# Designing a nanobody against a thioredoxin-like protein

The surface this nanobody covers is a short stretch of helix and nearby loops, where hydrophobic side chains lie among positively charged ones. It belongs to a thioredoxin-like fold domain-containing protein from a Clostridia bacterium.

Target sequence: MTKKVLIEMFTLDSAGCAPCTYAKEAVENARDEIDGEIEIVEHKIKDKAAVKLMRERGVSKIPTICINGDIVYESIIPPEDELIAEIKKRLEA

Starting nanobody: QVQLQESGGGLVQAGGSLRLSCAVSGITVSDAIMYWYRQAPGKQRELVAIIDPEGWEFYADSAKGRFTISRDNTKNTVYLQMDNLKPEDTAVYYCNANDDEGDYWGQGTQVTVSS

Structure prediction before any mutation:
């Protein structure tokens, strides 16, 4: 059975959230450094579906990075090494 | 035709208050996600606050505890109450609406906070 990690980002487009671009880059860079099945989904809060999901998950900051449904980083752009470690932990579990 | 028209900006002393209004026509504010943004000279536009159709409110960290978004559905109008204003709040403030059919912007209103 192949372990799979889902990374979800709650973002606003660059017109209202420059840190969101940095968060996306960090997630993409971490994926590129890891052997494993990693899916990245961006939930843009201009979409009603994304706002509904924010309410359901309790997301209170932008950008927010969730890994396998858990809120892991709120309004923080993690160092690449820390993000890689969090992803690898879940791939190995 | 969707139109958003901001008003209520102006010059205010630090520590003061302003209430911005966004009069909306062409869509119903309670059916849209409504936003306030601001843009200071030489800076990127930034999110200030959100109110969604369910009444859920979101605030940027810079606005929390000082600013309040609200709406009056009978007037089809969205508000931003700004209290304890600081010179750093000086910006053009924009109203924005997003629904299933489009993304709509107002012209902006200038807020200037003097020390």
């Amino acid at each position: 059975m192949t372990k799979k990690v889902l990374i979800e980002m709650f973002t606003l487009d660059s017109a209202g959230c420059a840190p969101c671009t940095y968060a996306k880059e960090a997630v993409e860079n971490a994926r590129d450094e890891i052997d494993g099945e990693i899916e990245i989904v961006e939930h843009k809060i201009k979409d009603k579906a994304a706002v509904k999901l924010m309410r359901e998950r309790g997301v209170s900051k932008i950008p927010t990075i969730c890994i396998n449904g858990d809120i892991v980083y709120e309004s923080i752009i993690p160092p690449e090494d820390e993000l890689i470690a969090e992803i690898k932990k879940r791939l190995e579990a | 035709q969707v139109q958003l028209q901001e008003s209520g900006g102006g010059l205010v002393q630090a520590g003061g208050s302003l209430r911005l209004s966004c009069a909306v026509s062409g869509i119903t504010v309670s059916d849209a996600i409504m936003y306030w943004y601001r843009q200071a000279p030489g800076k990127q536009r930034e999110l200030v606050a959100i109110i969604d159709p369910e009444g859920w409110e979101f605030y940027a960290d810079s606005a929390k505890g000082r600013f309040t978004i609200s709406r009056d559905n009978t007037k089809n109008t969205v508000y931003l109450q700004m209290d304890n204003l600081k010179p750093e709040d000086t910006a053009v403030y924009y109203c924005n609406a997003n629904d299933d059919e489009g993304d709509y912007w107002g012209q902006g209103t200038q807020v200037t906070v003097s020390s």

The target's helix presents K48, V51, M54 and R55, while its loops supply L12, D13, G16, I45 to D47, and V59 to I62. Nanobody residues are numbered sequentially, not by an antibody scheme. Every structure and binding effect described here is computed, not measured. Each trial modifies the baseline, the best design so far.

## Trial 1

The replacements are E54D and F58Q in CDR2, and N96Y and N98Y in CDR3. Binder E54 rests against target R55, and F58 against target M54, S60, K61 and I62. N96 hydrogen-bonds to target K46, which N98 grazes. On a budget that covers only improved binders, does this variant qualify?

Prediction: It doesn't; computed binding falls sharply. No reliable complex emerges. Losing the broad aromatic contact of F58 is a plausible cause, though the other replacements may contribute.

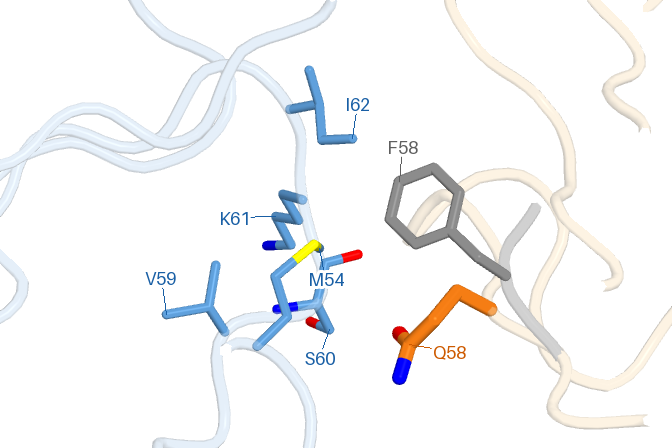
F58Q beside target M54 and V59 to I62, with the old side chain gray, the new one orange and target residues blue. These views use one predicted model apiece and draw its polar contacts as dashes; only those that persist from model to model count as bonds in the text.

## Trial 2

Binder D103, in CDR3, forms a salt bridge with target K46. Is D103A likely to harm binding?

Prediction: No, it is likely neutral, and the baseline stays. Alanine makes no lasting contact, so the bridge seems dispensable, perhaps because other binder residues also hold that lysine.

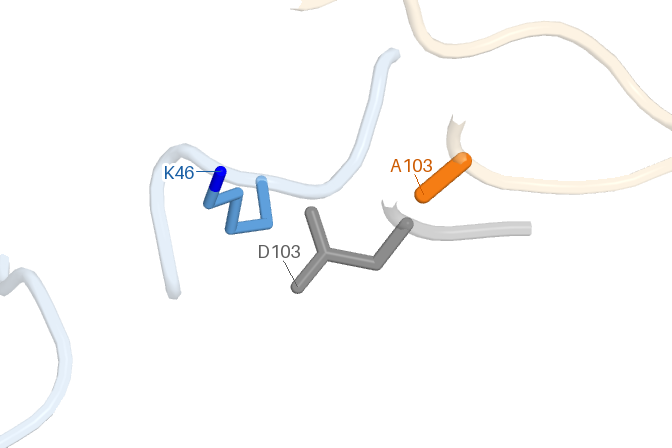
D103A beside target K46.

## Trial 3

This trial combines D31G in CDR1, E54D and W56F in CDR2, and N98D in CDR3. Binder D31 and N98 graze target K48 and K46, respectively. E54 lies against target R55, and W56 covers target V51, M54 and R55. Does the variant hold the target more firmly than the baseline does?

Prediction: No, a looser hold is expected. The binder cannot be placed with confidence. A smaller ring at position 56 may cover the helix less well, but its effect is not isolated.

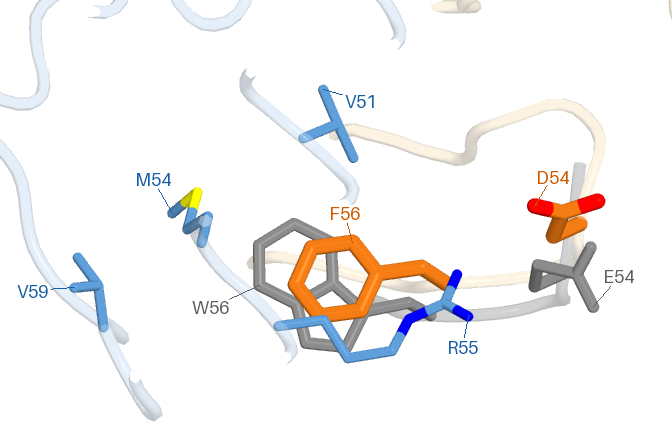
W56F and E54D beside target V51, M54, R55 and V59.

## Trial 4

Binder I33, in CDR1, sits against target K48 and V51. Is the binder with I33V weaker or stronger?

Prediction: Stronger in the model, so I33V joins the baseline. Valine keeps both contacts, and binder Y35 now also presses against target I45. Trimming one carbon may let the surfaces settle closer.

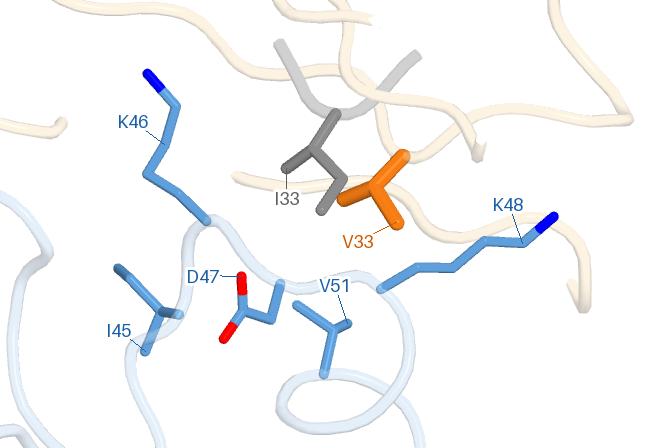
I33V beside target I45 to K48 and V51.

## Trial 5

The replacements are V33I, Y35R, D52N and D103E. In CDR1, V33 touches target K48 and V51, while Y35 lies against target I45 and K46 and hydrogen-bonds to the I45 backbone. Binder D52, in CDR2, and D103 form salt bridges with target R55 and K46, respectively. Does binding go up, go down or stay flat?

Prediction: Down, by a large computed margin, with no dependable bound arrangement. Y35R brings positive charge toward the target's lysines and D52N neutralizes an arginine's partner, so both probably suit this basic surface poorly.

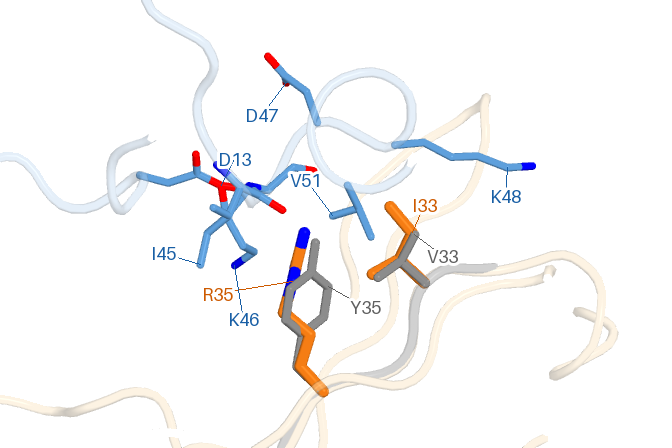
Y35R and V33I, laid onto the baseline's pose, near target D13, I45 to K48 and V51.

## Trial 6

Here P53H in CDR2 accompanies N96V and D103Q. Binder P53 brushes target K48, while N96 hydrogen-bonds to target K46 and D103 pairs with its charge. If only gains in binding merit the expense, does this set qualify?

Prediction: It doesn't; modelled binding drops. H53 and V96 make no stable contact and Q103 only skims target K46, although binder E54 gains a salt bridge to target R55. Since D103A alone is tolerated, the cost may lie in removing both polar partners of K46, or in replacing the proline.

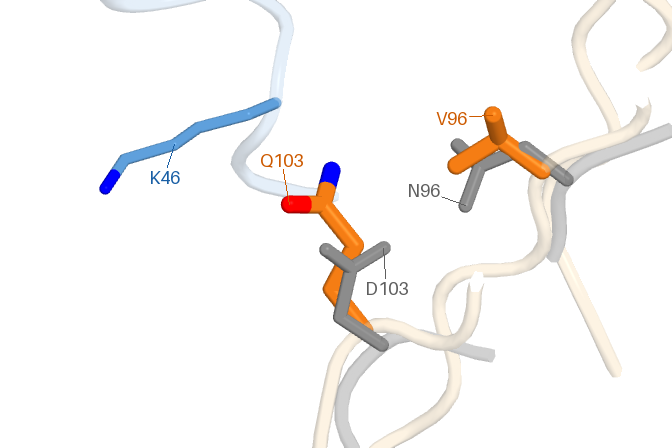
D103Q and N96V beside target K46.

## Trial 7

This trial makes E54Y, W56Y and N98L. Binder E54 touches target R55, and W56 touches target V51, M54 and R55. In this baseline, N98 hydrogen-bonds to the backbone of target K46. Is the combination likely to be harmful?

Prediction: No, it is likely beneficial, and all three enter the baseline. Both tyrosines keep their predecessors' packing, and Y56 adds a hydrogen bond to the backbone of target V59. L98 trades a hydrogen bond for packing along target K46, D47 and K48.

Elsewhere, framework Y37 and Q44 gain hydrogen bonds to target D13 and the G16 backbone, respectively, and binder I50 meets target I45. Binder D31 loses its backbone bond to target K48, and L47 leaves target L12. The new hydrogen bonds and wider packing may explain the gain, but no single replacement can take the credit.

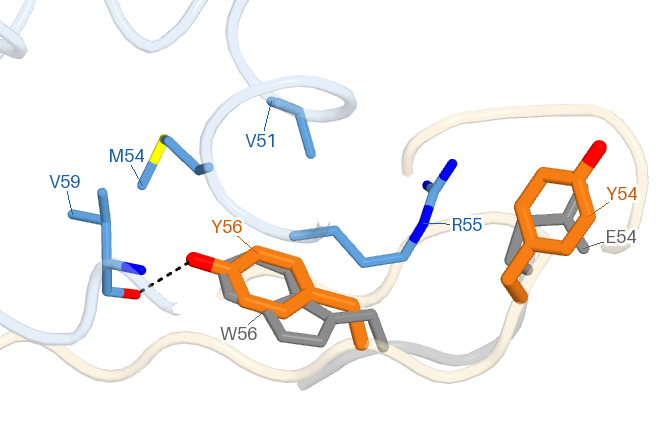
W56Y and E54Y beside target V51, M54, R55 and V59.

## Trial 8

Binder G55, in CDR2, has no regular contact with the target. Does G55D leave the target bound more firmly?

Prediction: No, about as firmly in the model, and the baseline is unchanged. Aspartate also finds no partner, suggesting that negative charge adds little unless it reaches a basic residue.

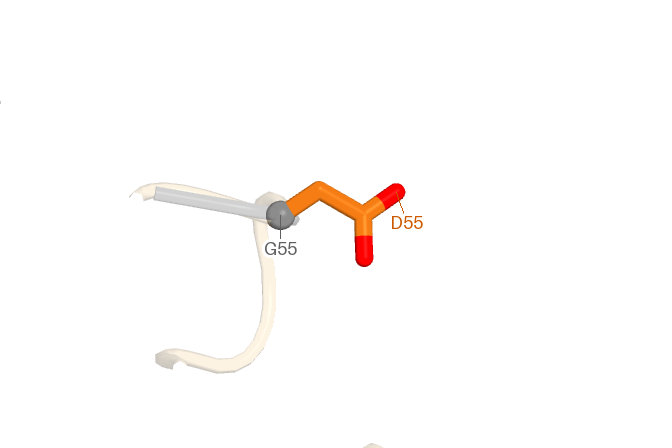
G55D, with no target residue close enough to draw.

## Trial 9

The replacements are Y35W, F58P and D103E. Binder Y35 bonds to the backbone of target I45 and lies against I45 and K46. F58 covers target M54 and S60 to I62, and D103 pairs with target K46. Weaker or stronger?

Prediction: Far weaker, as computed, and no credible complex forms. Proline removes an aromatic face and may distort the backbone, while tryptophan lacks tyrosine's hydroxyl and needs more room. Either could be responsible.

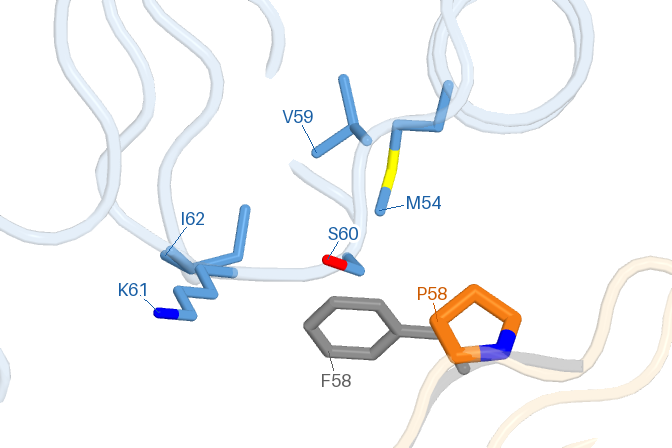
F58P, laid onto the baseline's pose, beside target M54 and V59 to I62.

## Trial 10

This variant carries D31R, Y54W, N96L and D100W. Binder D31 grazes target K48, with which D100, in CDR3, forms a salt bridge. Y54 rests on target R55, and N96 hydrogen-bonds to target K46. Is binding up, down or flat?

Prediction: Down steeply in the model, leaving the binder's placement uncertain. Removing two acids near target K48 while adding an arginine plausibly spoils the charge match, though the added bulk could also matter.

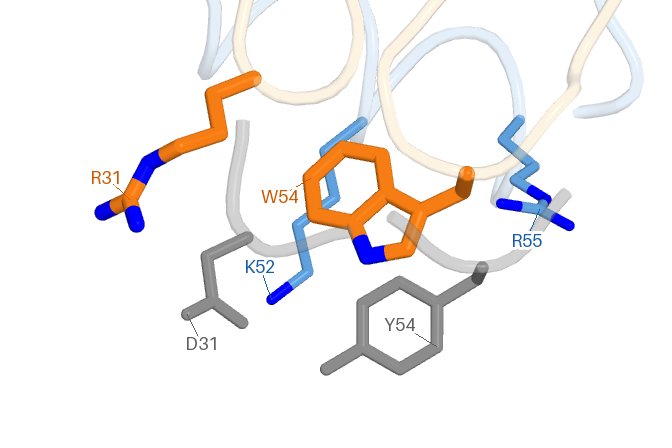
Y54W and D31R with target K52 and R55.

## Trial 11

Binder V33 nestles against target K48 and V51. With funds only for tighter binders, does V33Y qualify?

Prediction: It doesn't; expected binding is much weaker. Tyrosine touches the same residues, but binder Y37 and Q44 lose their hydrogen bonds to target D13 and G16, and Y56 leaves target V51. New contacts from binder Y35 to the target K46 backbone and from F58 to target I45 do not compensate. The large ring probably wedges the surfaces out of alignment, consistent with valine outperforming isoleucine.

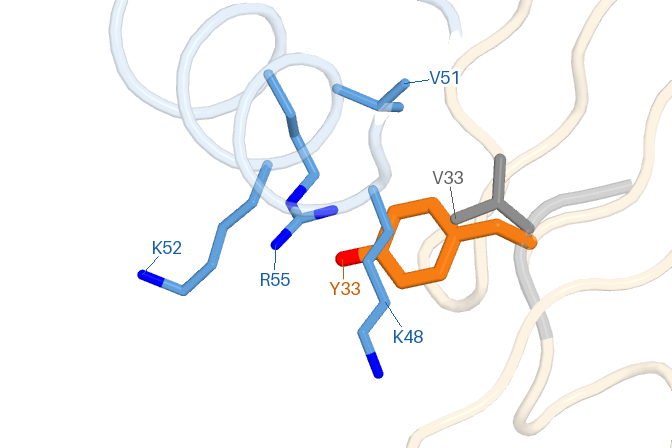
V33Y beside target K48, V51, K52 and R55.

## Trial 12

Binder E101, in CDR3, makes no persistent target contact. Is E101Y likely to hurt binding?

Prediction: No, it is likely neutral, so the baseline stands. Tyrosine does not engage the target either, which probably explains the indifference.

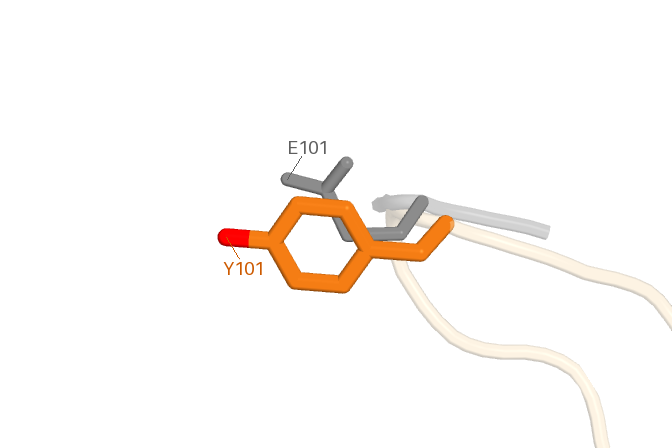
E101Y, with no target residue within drawing range.

## Trial 13

Binder F58 fits against target M54, S60, K61 and I62. Does F58Y give a firmer hold than the baseline has?

Prediction: No, the modelled hold is less firm. Tyrosine touches the same residues, so the contacts do not explain the loss. Its hydroxyl may be costly to bury at this partly hydrophobic site.

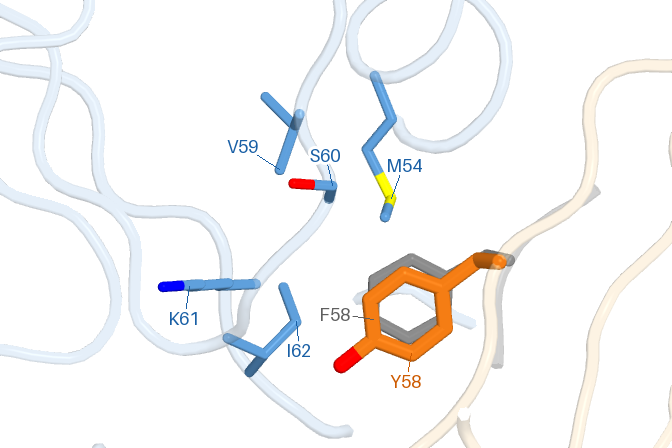
F58Y beside target M54 and V59 to I62.

## Trial 14

The replacements are V29I in CDR1, I50V and E57R in CDR2, and E101Y in CDR3. Of the old residues, only I50 consistently touches the target, at I45. Is this binder weaker or stronger?

Prediction: Stronger, as computed, and all four are carried forward. V50 still meets target I45, and the other three remain without lasting contacts. Binder F58 now reaches target I45 too, and the D31 backbone regains its hydrogen bond to target K48. The smaller V50 may allow a closer fit, but that replacement is not tested alone.

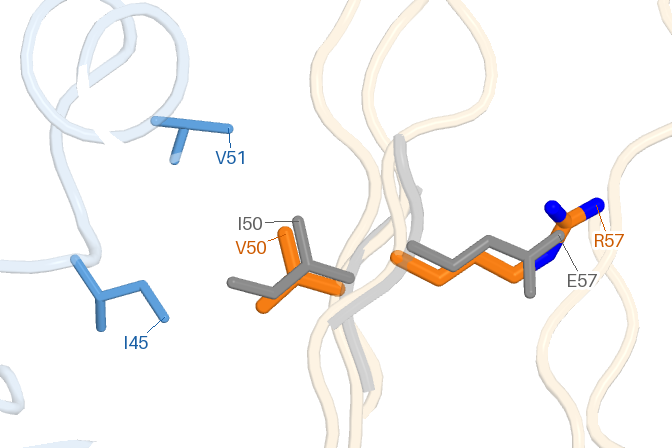
I50V and E57R with target I45 and V51.

## Trial 15

Binder Y54 lies against target R55. Up, down or flat: how does Y54F affect binding?

Prediction: Essentially flat in the model, and the baseline keeps tyrosine. Phenylalanine makes the same contact, suggesting that the hydroxyl contributes little here.

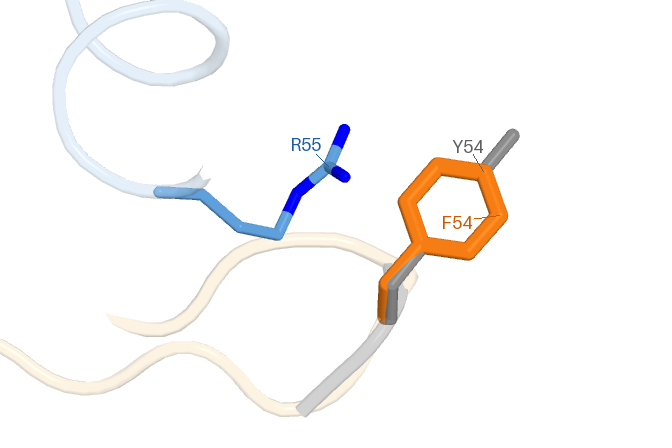
Y54F beside target R55.

## Trial 16

This trial combines Y54H, Y56V, F58N and, in CDR3, D99N. Binder Y54 touches target R55, while Y56 covers target V51, M54 and R55 and bonds to the V59 backbone. F58 spans target I45, M54 and S60 to I62, and D99 brushes target K48. Does the variant qualify for a budget reserved for better binding?

Prediction: It doesn't; computed binding drops greatly, with no trustworthy pose. Shrinking three CDR2 aromatics together probably strips away much of the packing, though their separate shares are unknown.

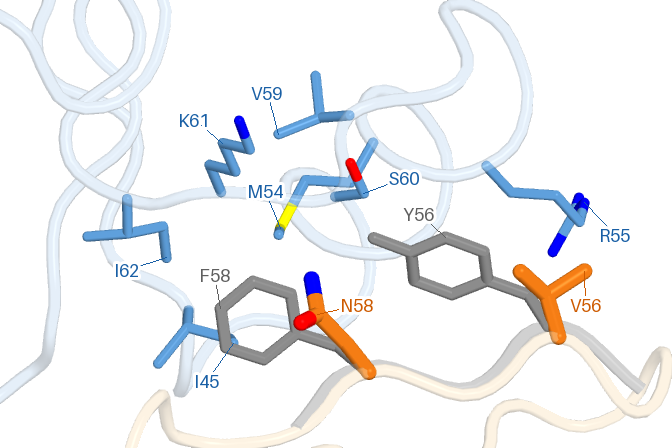
F58N and Y56V, laid onto the baseline's pose, beside target I45, M54, R55 and V59 to I62.

## The final design and what the target wants

The best design comes from trial 14 and carries V29I, I33V, I50V, E54Y, W56Y, E57R, N98L and E101Y. It is predicted to bind far better than the start, with moderate confidence in its interface.

Final sequence: QVQLQESGGGLVQAGGSLRLSCAVSGITISDAVMYWYRQAPGKQRELVAVIDPYGYRFYADSAKGRFTISRDNTKNTVYLQMDNLKPEDTAVYYCNALDDYGDYWGQGTQVTVSS

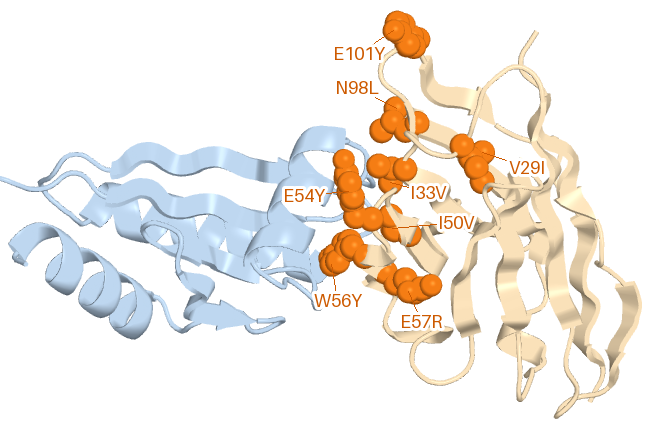
The final complex, with the target pale blue, the binder pale orange and side chains that differ from the start as orange spheres.

The predictions favor an aromatic CDR2: tyrosine or phenylalanine at 54 against target R55, tyrosine at 56 reaching the target V59 backbone, and phenylalanine at 58 against target I45, M54 and S60 to I62. They also favor compact valine at 33. Binder V50 and L98 supply further packing but, like Y56, are supported only in combination.

Around this core, the favored design keeps polar partners: binder Y35 for the target I45 backbone, Y37 for target D13, D52 for target R55, N96 for target K46 and D100 for target K48. The salt bridge from binder D103 appears optional, and positions 55 and 101 tolerate the replacements tried.

The predictions argue most directly against tyrosine at binder position 33 or 58. Combined replacements also caution against stripping the CDR2 rings, replacing Y35 or N96, and bringing positive charge near the target's lysines.